# Designing a minibinder for Streptomyces MlaB

The target is a Streptomyces protein annotated as MlaB, the STAS-domain component of an ABC-type transporter. Its binding site is largely helical.

Target sequence, possibly one domain of the protein: MPQGSPSPVNRPNENRSPLTVTVLAGVQGGEDILLLSGRLDVLTMHTLRDYVWYCLSRNQRRIRLDMAGISQCESGALHGVAGLQEGLSAAGGYLRITSASESVREARNAVRLPRDFLG

Starting binder, 76 residues: MSSKTLEEALKKAYKVYEKVIKETKDEKDRKLLEKVYNLIVRELEKFENGEPVDEDEAIKVLGKADLVLEVVKLSQ

This is the structural model for those sequences.
């Protein structure tokens, strides 16, 4: 039993990243799933990039991106996501967005992206 | 991101790609780098020629460039 345990009451800490990414690592020959939650904008894009890099470091270039948990999405950030998508495609993999929140769909509609960006 | 900041980022990517292409012997990797390098050059030419700059396209090119560079780095 741990001694001197910290207080059990823990509210969200403002030091936590406004974007949370959960990795569901795939089996050999499969794909990784990145589950996104929170805010996606130019300031949080680095967090997504870090997790994509983590996939690359494990030699995984097939990535499924679940954006159903994105509650706030800046339209300009989606160009960064499209860049990652194009980079993975060029490298023989893919980044496929399998789910999108209403915020993501609204942000998508506000900018010009390839028609297969979502899907 | 401001137009000046985008131009600076593109110039940095250009210099890195120039060096890495020269150092890369694998044909497949070199071709991939050259394709992206050409995109970077095209974006920079818009600044030089005074053409309208599509900031969204430049952001996309930079993202692609960063990822491709990482993939080639890891394949070494």
């Amino acid at each position: 039993m741990p001694q001197g345990s910290p207080s059990p009451v823990n509210r969200p800490n403002e030091n936590r990243s406004p974007l949370t990414v959960t990795v569901l690592a795939g089996v050999q020959g499969g794909e990784d799933i990145l589950l996104l939650s929170g805010r996606l904008d130019v300031l949080t894009m680095h967090t997504l990039r870090d997790y994509v890099w983590y996939c690359l470091s494990r030699n995984q270039r097939r990535i499924r991106l679940d954006m159903a948990g994105i509650s706030q999405c800046e339209s300009g950030a989606l160009h960064g996501v499209a860049g990652l998508q194009e980079g993975l495609s060029a490298a023989g993999g893919y980044l496929r967005i399998t789910s999108a929140s209403e915020s993501v769909r609204e942000a998508r509609n506000a900018v010009r992206l390839p028609r297969d960006f979502l899907g | 991101m401001s137009s000046k900041t985008l131009e600076e980022a593109l110039k940095k990517a250009y210099k890195v790609y120039e060096k890495v292409i020269k150092e890369t012997k694998d044909e497949k990797d070199r071709k991939l780098l050259e394709k992206v390098y050409n995109l970077i050059v095209r974006e920079l030419e818009k600044f030089e020629n005074g053409e309208p700059v599509d900031e969204d396209e430049a952001i996309k090119v930079l993202g692609k460039a960063d990822l491709v560079l990482e993939v080639v780095k890891l394949s070494q």

The site lies mainly along two stretches of the target, R49 to S57 and G76 to A91, which the binder meets chiefly with its third helix. All structures and binding outcomes here are computed predictions, not measurements. Each trial mutates the best design so far and is compared with it.

## Along the third helix

Problem 1. Is I59Y worth making in the binder?

Solution. Probably not; binding is predicted to fall sharply. Binder I59 rests against target H79, while the tyrosine variant has no reliable modelled placement. The larger ring may not fit.

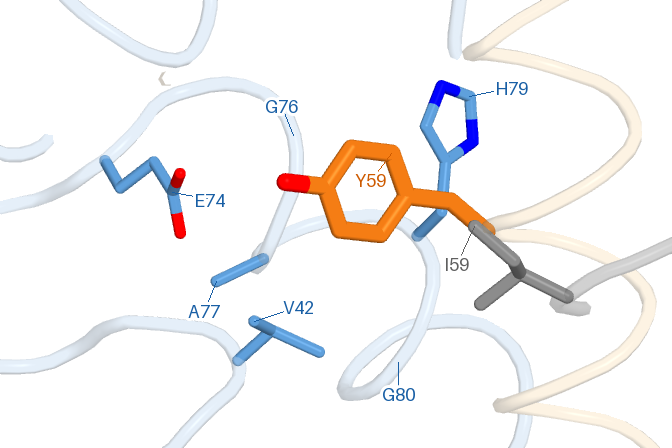
I59Y near target H79 and G80, with the old side chain gray, the new one orange and target residues blue. These views use one predicted model apiece and draw its polar contacts as dashes; only those that persist from model to model count as bonds in the text.

Problem 2. Does D56Q make a stronger binder, a weaker binder, or no change?

Solution. A much weaker binder is predicted. Binder D56 touches and hydrogen-bonds to target H79. The variant cannot be placed confidently, perhaps because glutamine is too long.

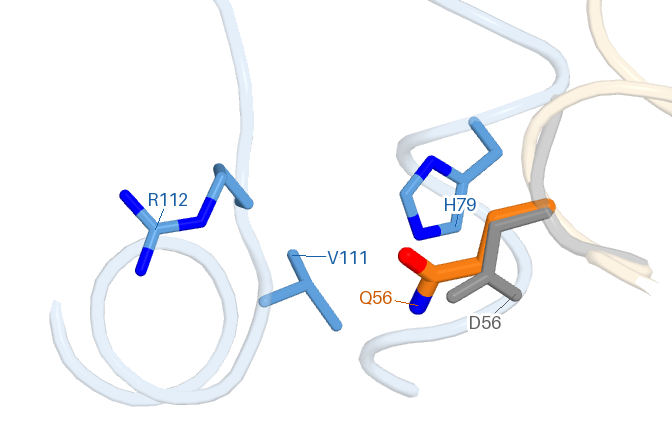
D56Q laid onto the earlier pose, near target H79 and V111.

Problem 3. Does I59T+D66V gain or lose affinity?

Solution. It loses predicted affinity heavily. Binder I59 contacts target H79, and binder D66 contacts target W53. The variant's placement is uncertain, and neither mutation can be blamed alone.

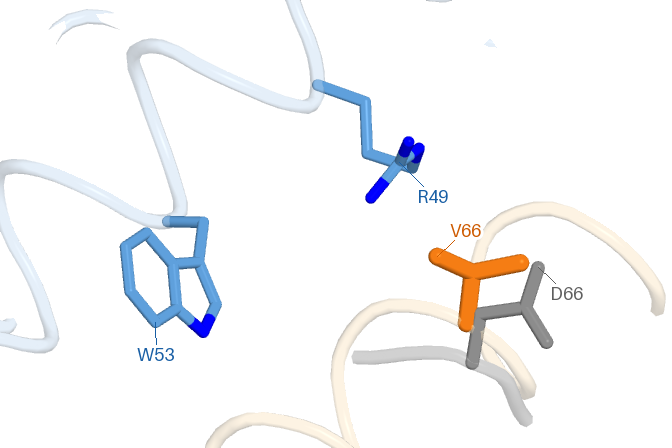
D66V near target R49 and W53.

Problem 4. Is V71I worth making?

Solution. Probably not; a large drop in binding is predicted. Binder V71 sits against target L56 and A91. Isoleucine adds just one carbon, yet no dependable complex emerges, suggesting sensitivity to shape.

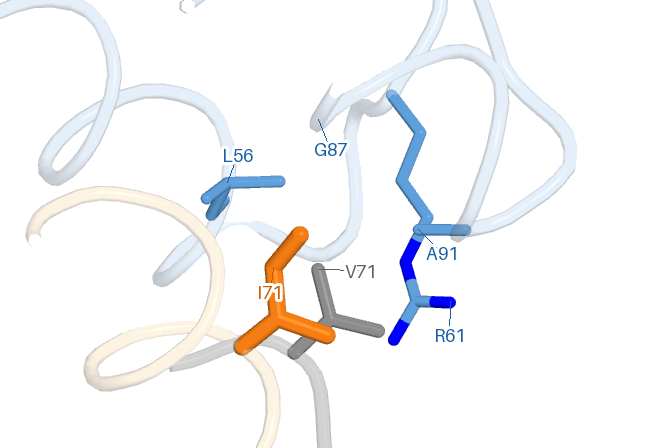
V71I near target L56 and A91.

Problem 5. Where does L67N+V71T belong: stronger, weaker or unchanged?

Solution. Far weaker, by prediction. Binder L67 nestles among target W53, L56, L84, G87 and L88, with binder V71 alongside. The variant has no convincing placement, plausibly because burying polar groups on this greasy patch is costly.

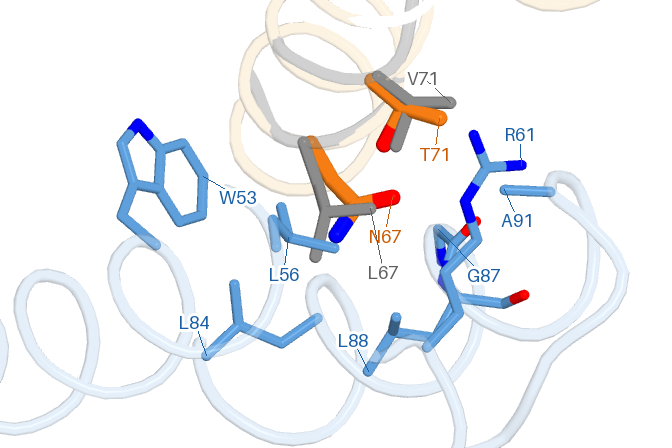
L67N+V71T laid onto the earlier pose, near target L56, L88 and A91.

Problem 6. Does L67H+E70A gain or lose affinity?

Solution. It is predicted to lose a great deal. Binder L67 and E70 both touch target W53 and L56; their replacements cannot be located reliably. Histidine's polarity, alanine's short reach or both could be responsible.

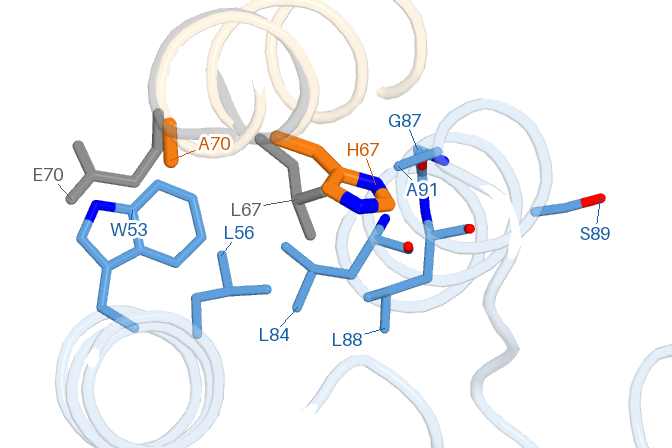
L67H+E70A laid onto the earlier pose, near target W53, L56 and L88.

Problem 7. Would E70R be worthwhile?

Solution. Probably not; predicted binding falls steeply. Arginine keeps glutamate's contact with target W53 but loses target L56. Binder D66 and L67 also leave target W53, although binder L74 gains target S57. Positive charge may be unwelcome near the helix bearing target R49.

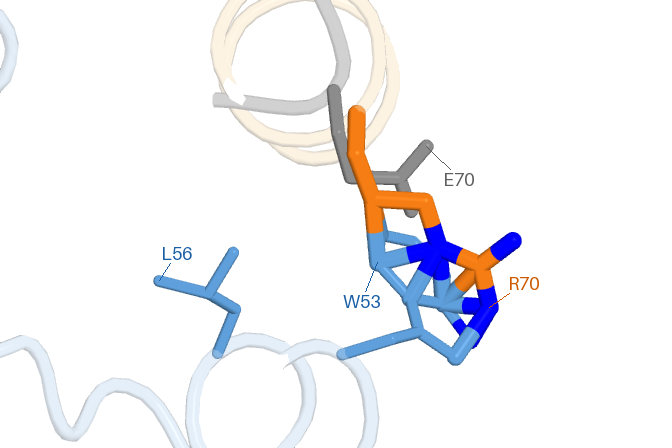
E70R near target W53 and L56.

## Around target H79 and E86

Problem 8. Is the K60Y binder stronger, weaker or unchanged?

Solution. Much weaker, as modelled. Binder K60 lies along target A82, G83 and E86, forming a salt bridge with the last. Tyrosine cannot supply that charge, which may explain why the variant finds no clear pose.

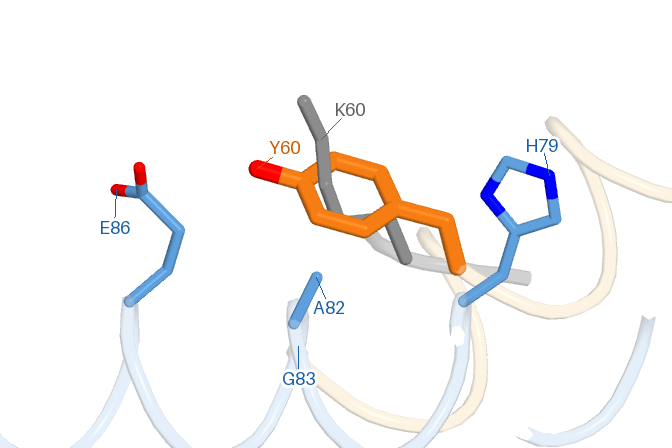
K60Y near target A82, G83 and E86.

Problem 9. Does R42K+D56N gain or lose affinity?

Solution. It gains predicted affinity, and both mutations are carried forward. Binder position 42, on the second helix, has no lasting target contact before or after. Binder N56 still touches target H79, without aspartate's hydrogen bond. Removing charge while keeping size may help, but neither mutation is tested alone.

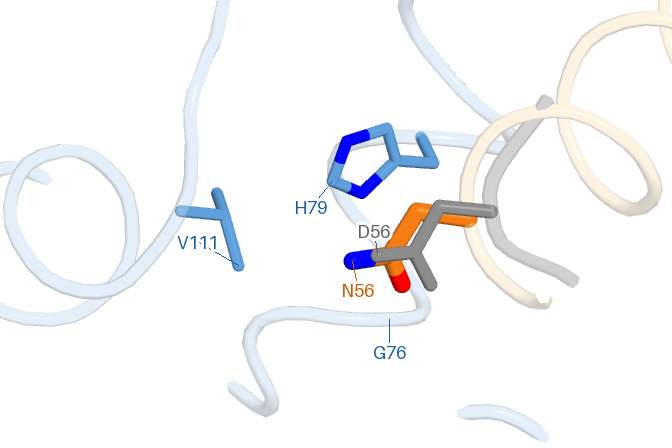
D56N near target G76, H79 and V111.

## Across both faces of the site

Problem 10. Is V71F worth making?

Solution. Probably not; binding is expected to fall greatly. Valine contacts target L56 and A91, whereas phenylalanine leaves the binder's placement unresolved. Its rigid ring may fit poorly.

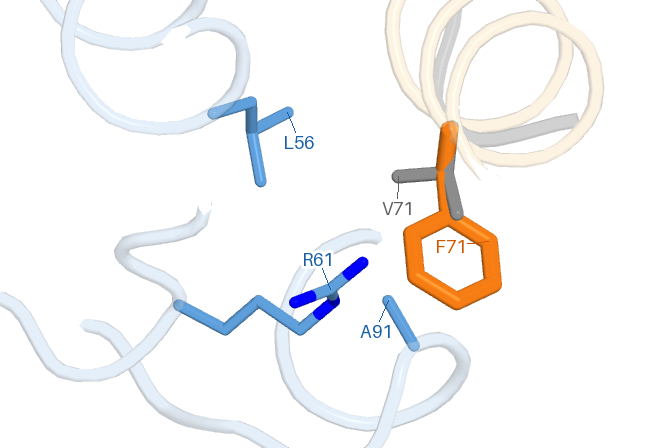
V71F near target L56, R61 and A91.

Problem 11. Which describes E70D: stronger, weaker or no change?

Solution. Essentially no change is predicted, so binder E70 stays. The shorter aspartate keeps target W53 but loses target L56. Binder L74 gains target W53 and S57, while binder D66 and L67 lose target W53. E70R loses the same contacts and fares far worse, so charge may matter more than reach.

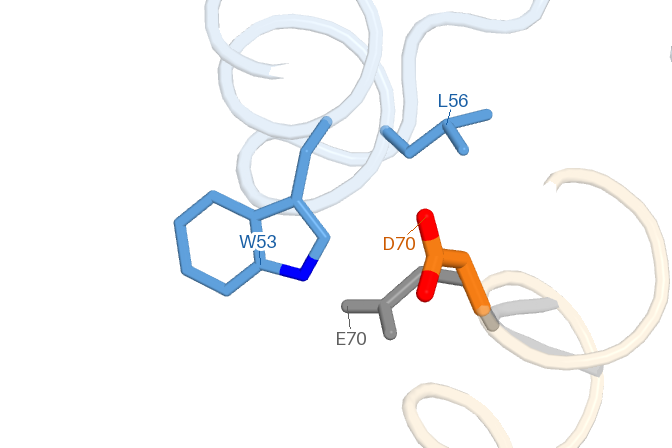
E70D near target W53 and L56.

Problem 12. Does K60F+L67K gain or lose affinity?

Solution. It suffers a large predicted loss, with no trustworthy pose. K60F removes the salt-bridge partner of target E86, and L67K puts a charge where leucine meets target L84 and L88. Either could be damaging.

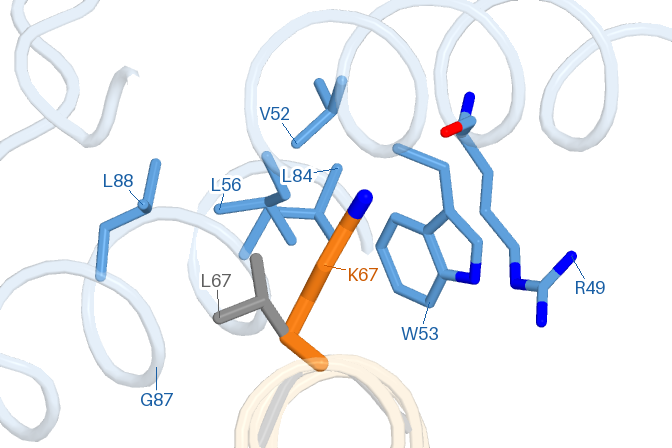
L67K laid onto the earlier pose, near target W53, L84 and L88.

Problem 13. Is E70Y+V71A worth it?

Solution. Probably not; computed binding drops sharply. Binder E70 and V71 together cover target W53, L56 and A91, but the variant's contacts are uncertain. The bulkier, uncharged tyrosine and the smaller alanine are both possible causes.

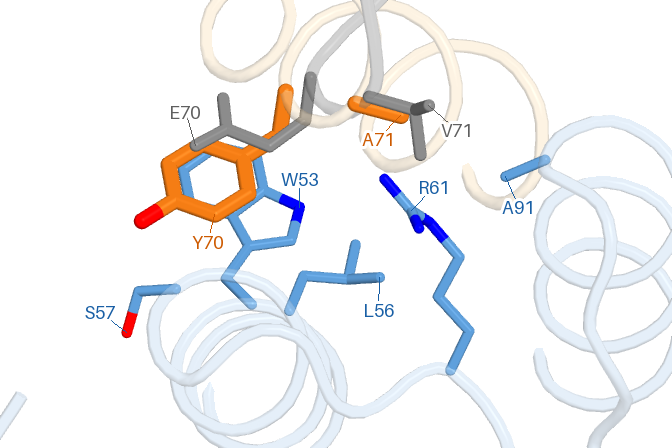
E70Y+V71A near target W53, L56 and A91.

Problem 14. Does N56Q leave the binder stronger, weaker or unchanged?

Solution. Far weaker, by prediction. Binder N56 leans on target H79, while glutamine again yields no reliable complex. Both are neutral amides, so the extra length is the likely problem.

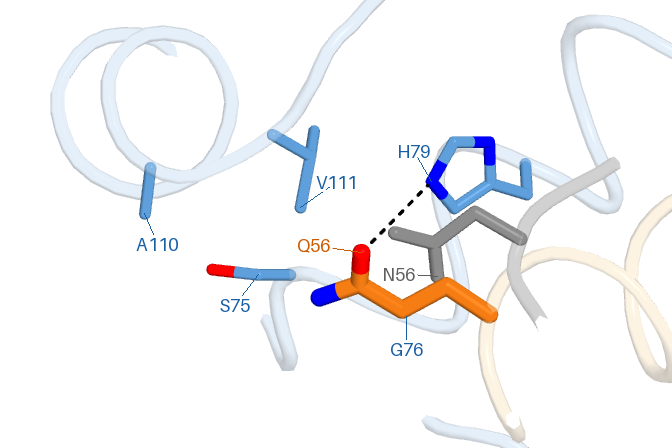
N56Q near target G76, H79 and V111.

## The second helix, the hydrophobic patch and its rim

Problem 15. Does K35N gain or lose affinity?

Solution. It gains modelled affinity and becomes the best design so far. Neither residue at binder position 35 touches the target consistently, but binder D66 acquires a salt bridge with target R49. The effect appears indirect, and the contacts do not show how it arises.

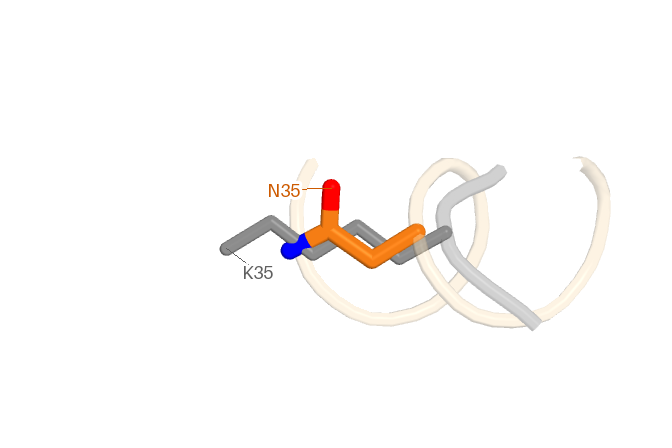
K35N, with no target residue close enough to be drawn.

Problem 16. Is L67I worth making?

Solution. Probably, yes. A gain in binding is predicted, and the mutation is kept. Isoleucine retains target L84, G87 and L88 and exchanges target W53 for V52 and L56. Binder D66 also gains a backbone hydrogen bond with target W53. Branching nearer the backbone may suit this patch while keeping it hydrophobic.

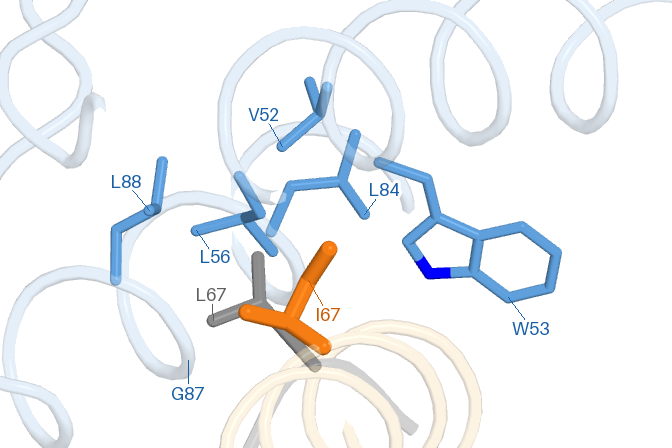
L67I among target V52, W53, L56, L84 and L88.

Problem 17. Where does V71Y belong: stronger, weaker or unchanged?

Solution. Predicted binding is about unchanged, so binder V71 stays. Tyrosine keeps target A91 and trades target L56 for R61. Binder M1 gains target V42, and binder I67 loses target L56. Given phenylalanine's poor showing, the hydroxyl may help near arginine, though the intervening mutations could also matter.

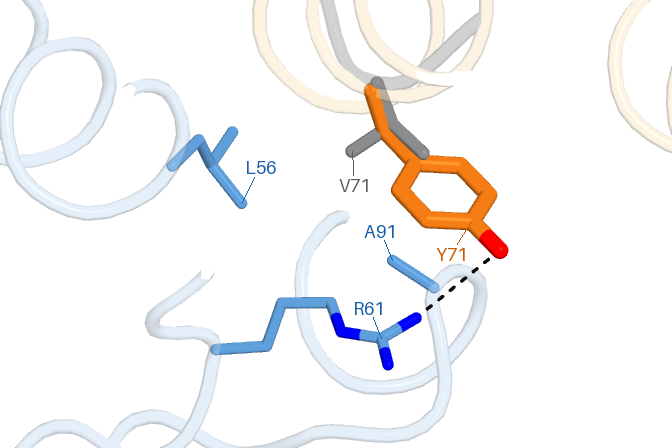
V71Y near target L56, R61 and A91.

Problem 18. Does K60L+L74N gain or lose affinity?

Solution. It is predicted to lose heavily. Binder L60 keeps lysine's contacts with target H79, A82, G83 and E86, but not the salt bridge. Binder N74 replaces leucine's packing against target L56 and S57 with a hydrogen bond to the backbone of target L56. Lost charge would agree with K60Y, but lost packing may contribute.

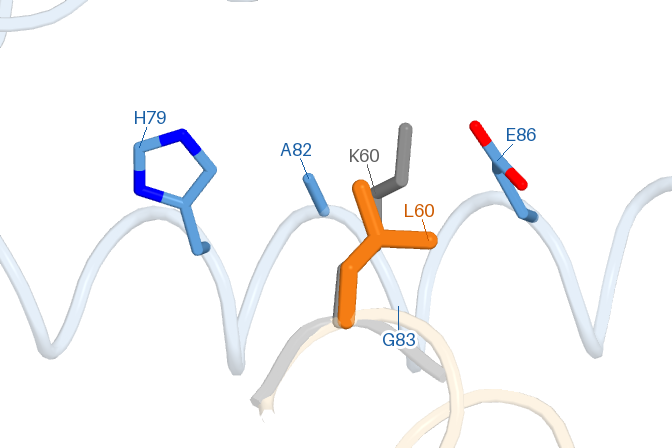
K60L near target H79, A82, G83 and E86.

## The whole interface

The best design overall carries K35N+R42K+D56N+L67I and is predicted to bind far better than the start, with a confidently modelled interface.

Final sequence: MSSKTLEEALKKAYKVYEKVIKETKDEKDRKLLENVYNLIVKELEKFENGEPVDENEAIKVLGKADIVLEVVKLSQ

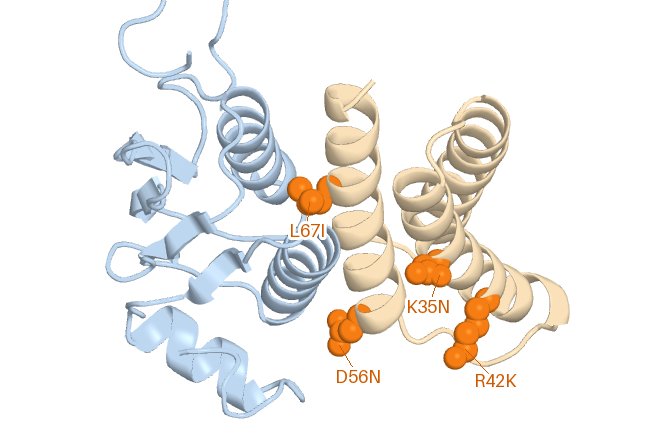
The final complex, with the target pale blue, the binder pale orange and side chains that differ from the start as orange spheres.

The predictions favor a binder helix with a hydrophobic centre and charged flanks. Binder position 67 does best with isoleucine, lying against target V52, L56, L84, G87 and L88. Binder V71 and L74 extend the cover over target L56, while binder L32 reaches target A90 from the second helix.

On the flanks, binder K60 and K64 pair with target E86, and binder D66 with target R49. The predictions also favor an acidic residue at binder position 70 and a short polar one at 56, beside target H79. Away from direct contact, they prefer asparagine to lysine at binder position 35.

In the binder, they argue against glutamine at 56, tyrosine at 59, arginine at 70, isoleucine or phenylalanine at 71, and losing the positive charge at 60. Polar or charged residues at 67 also look best avoided, although that evidence comes only from paired mutations.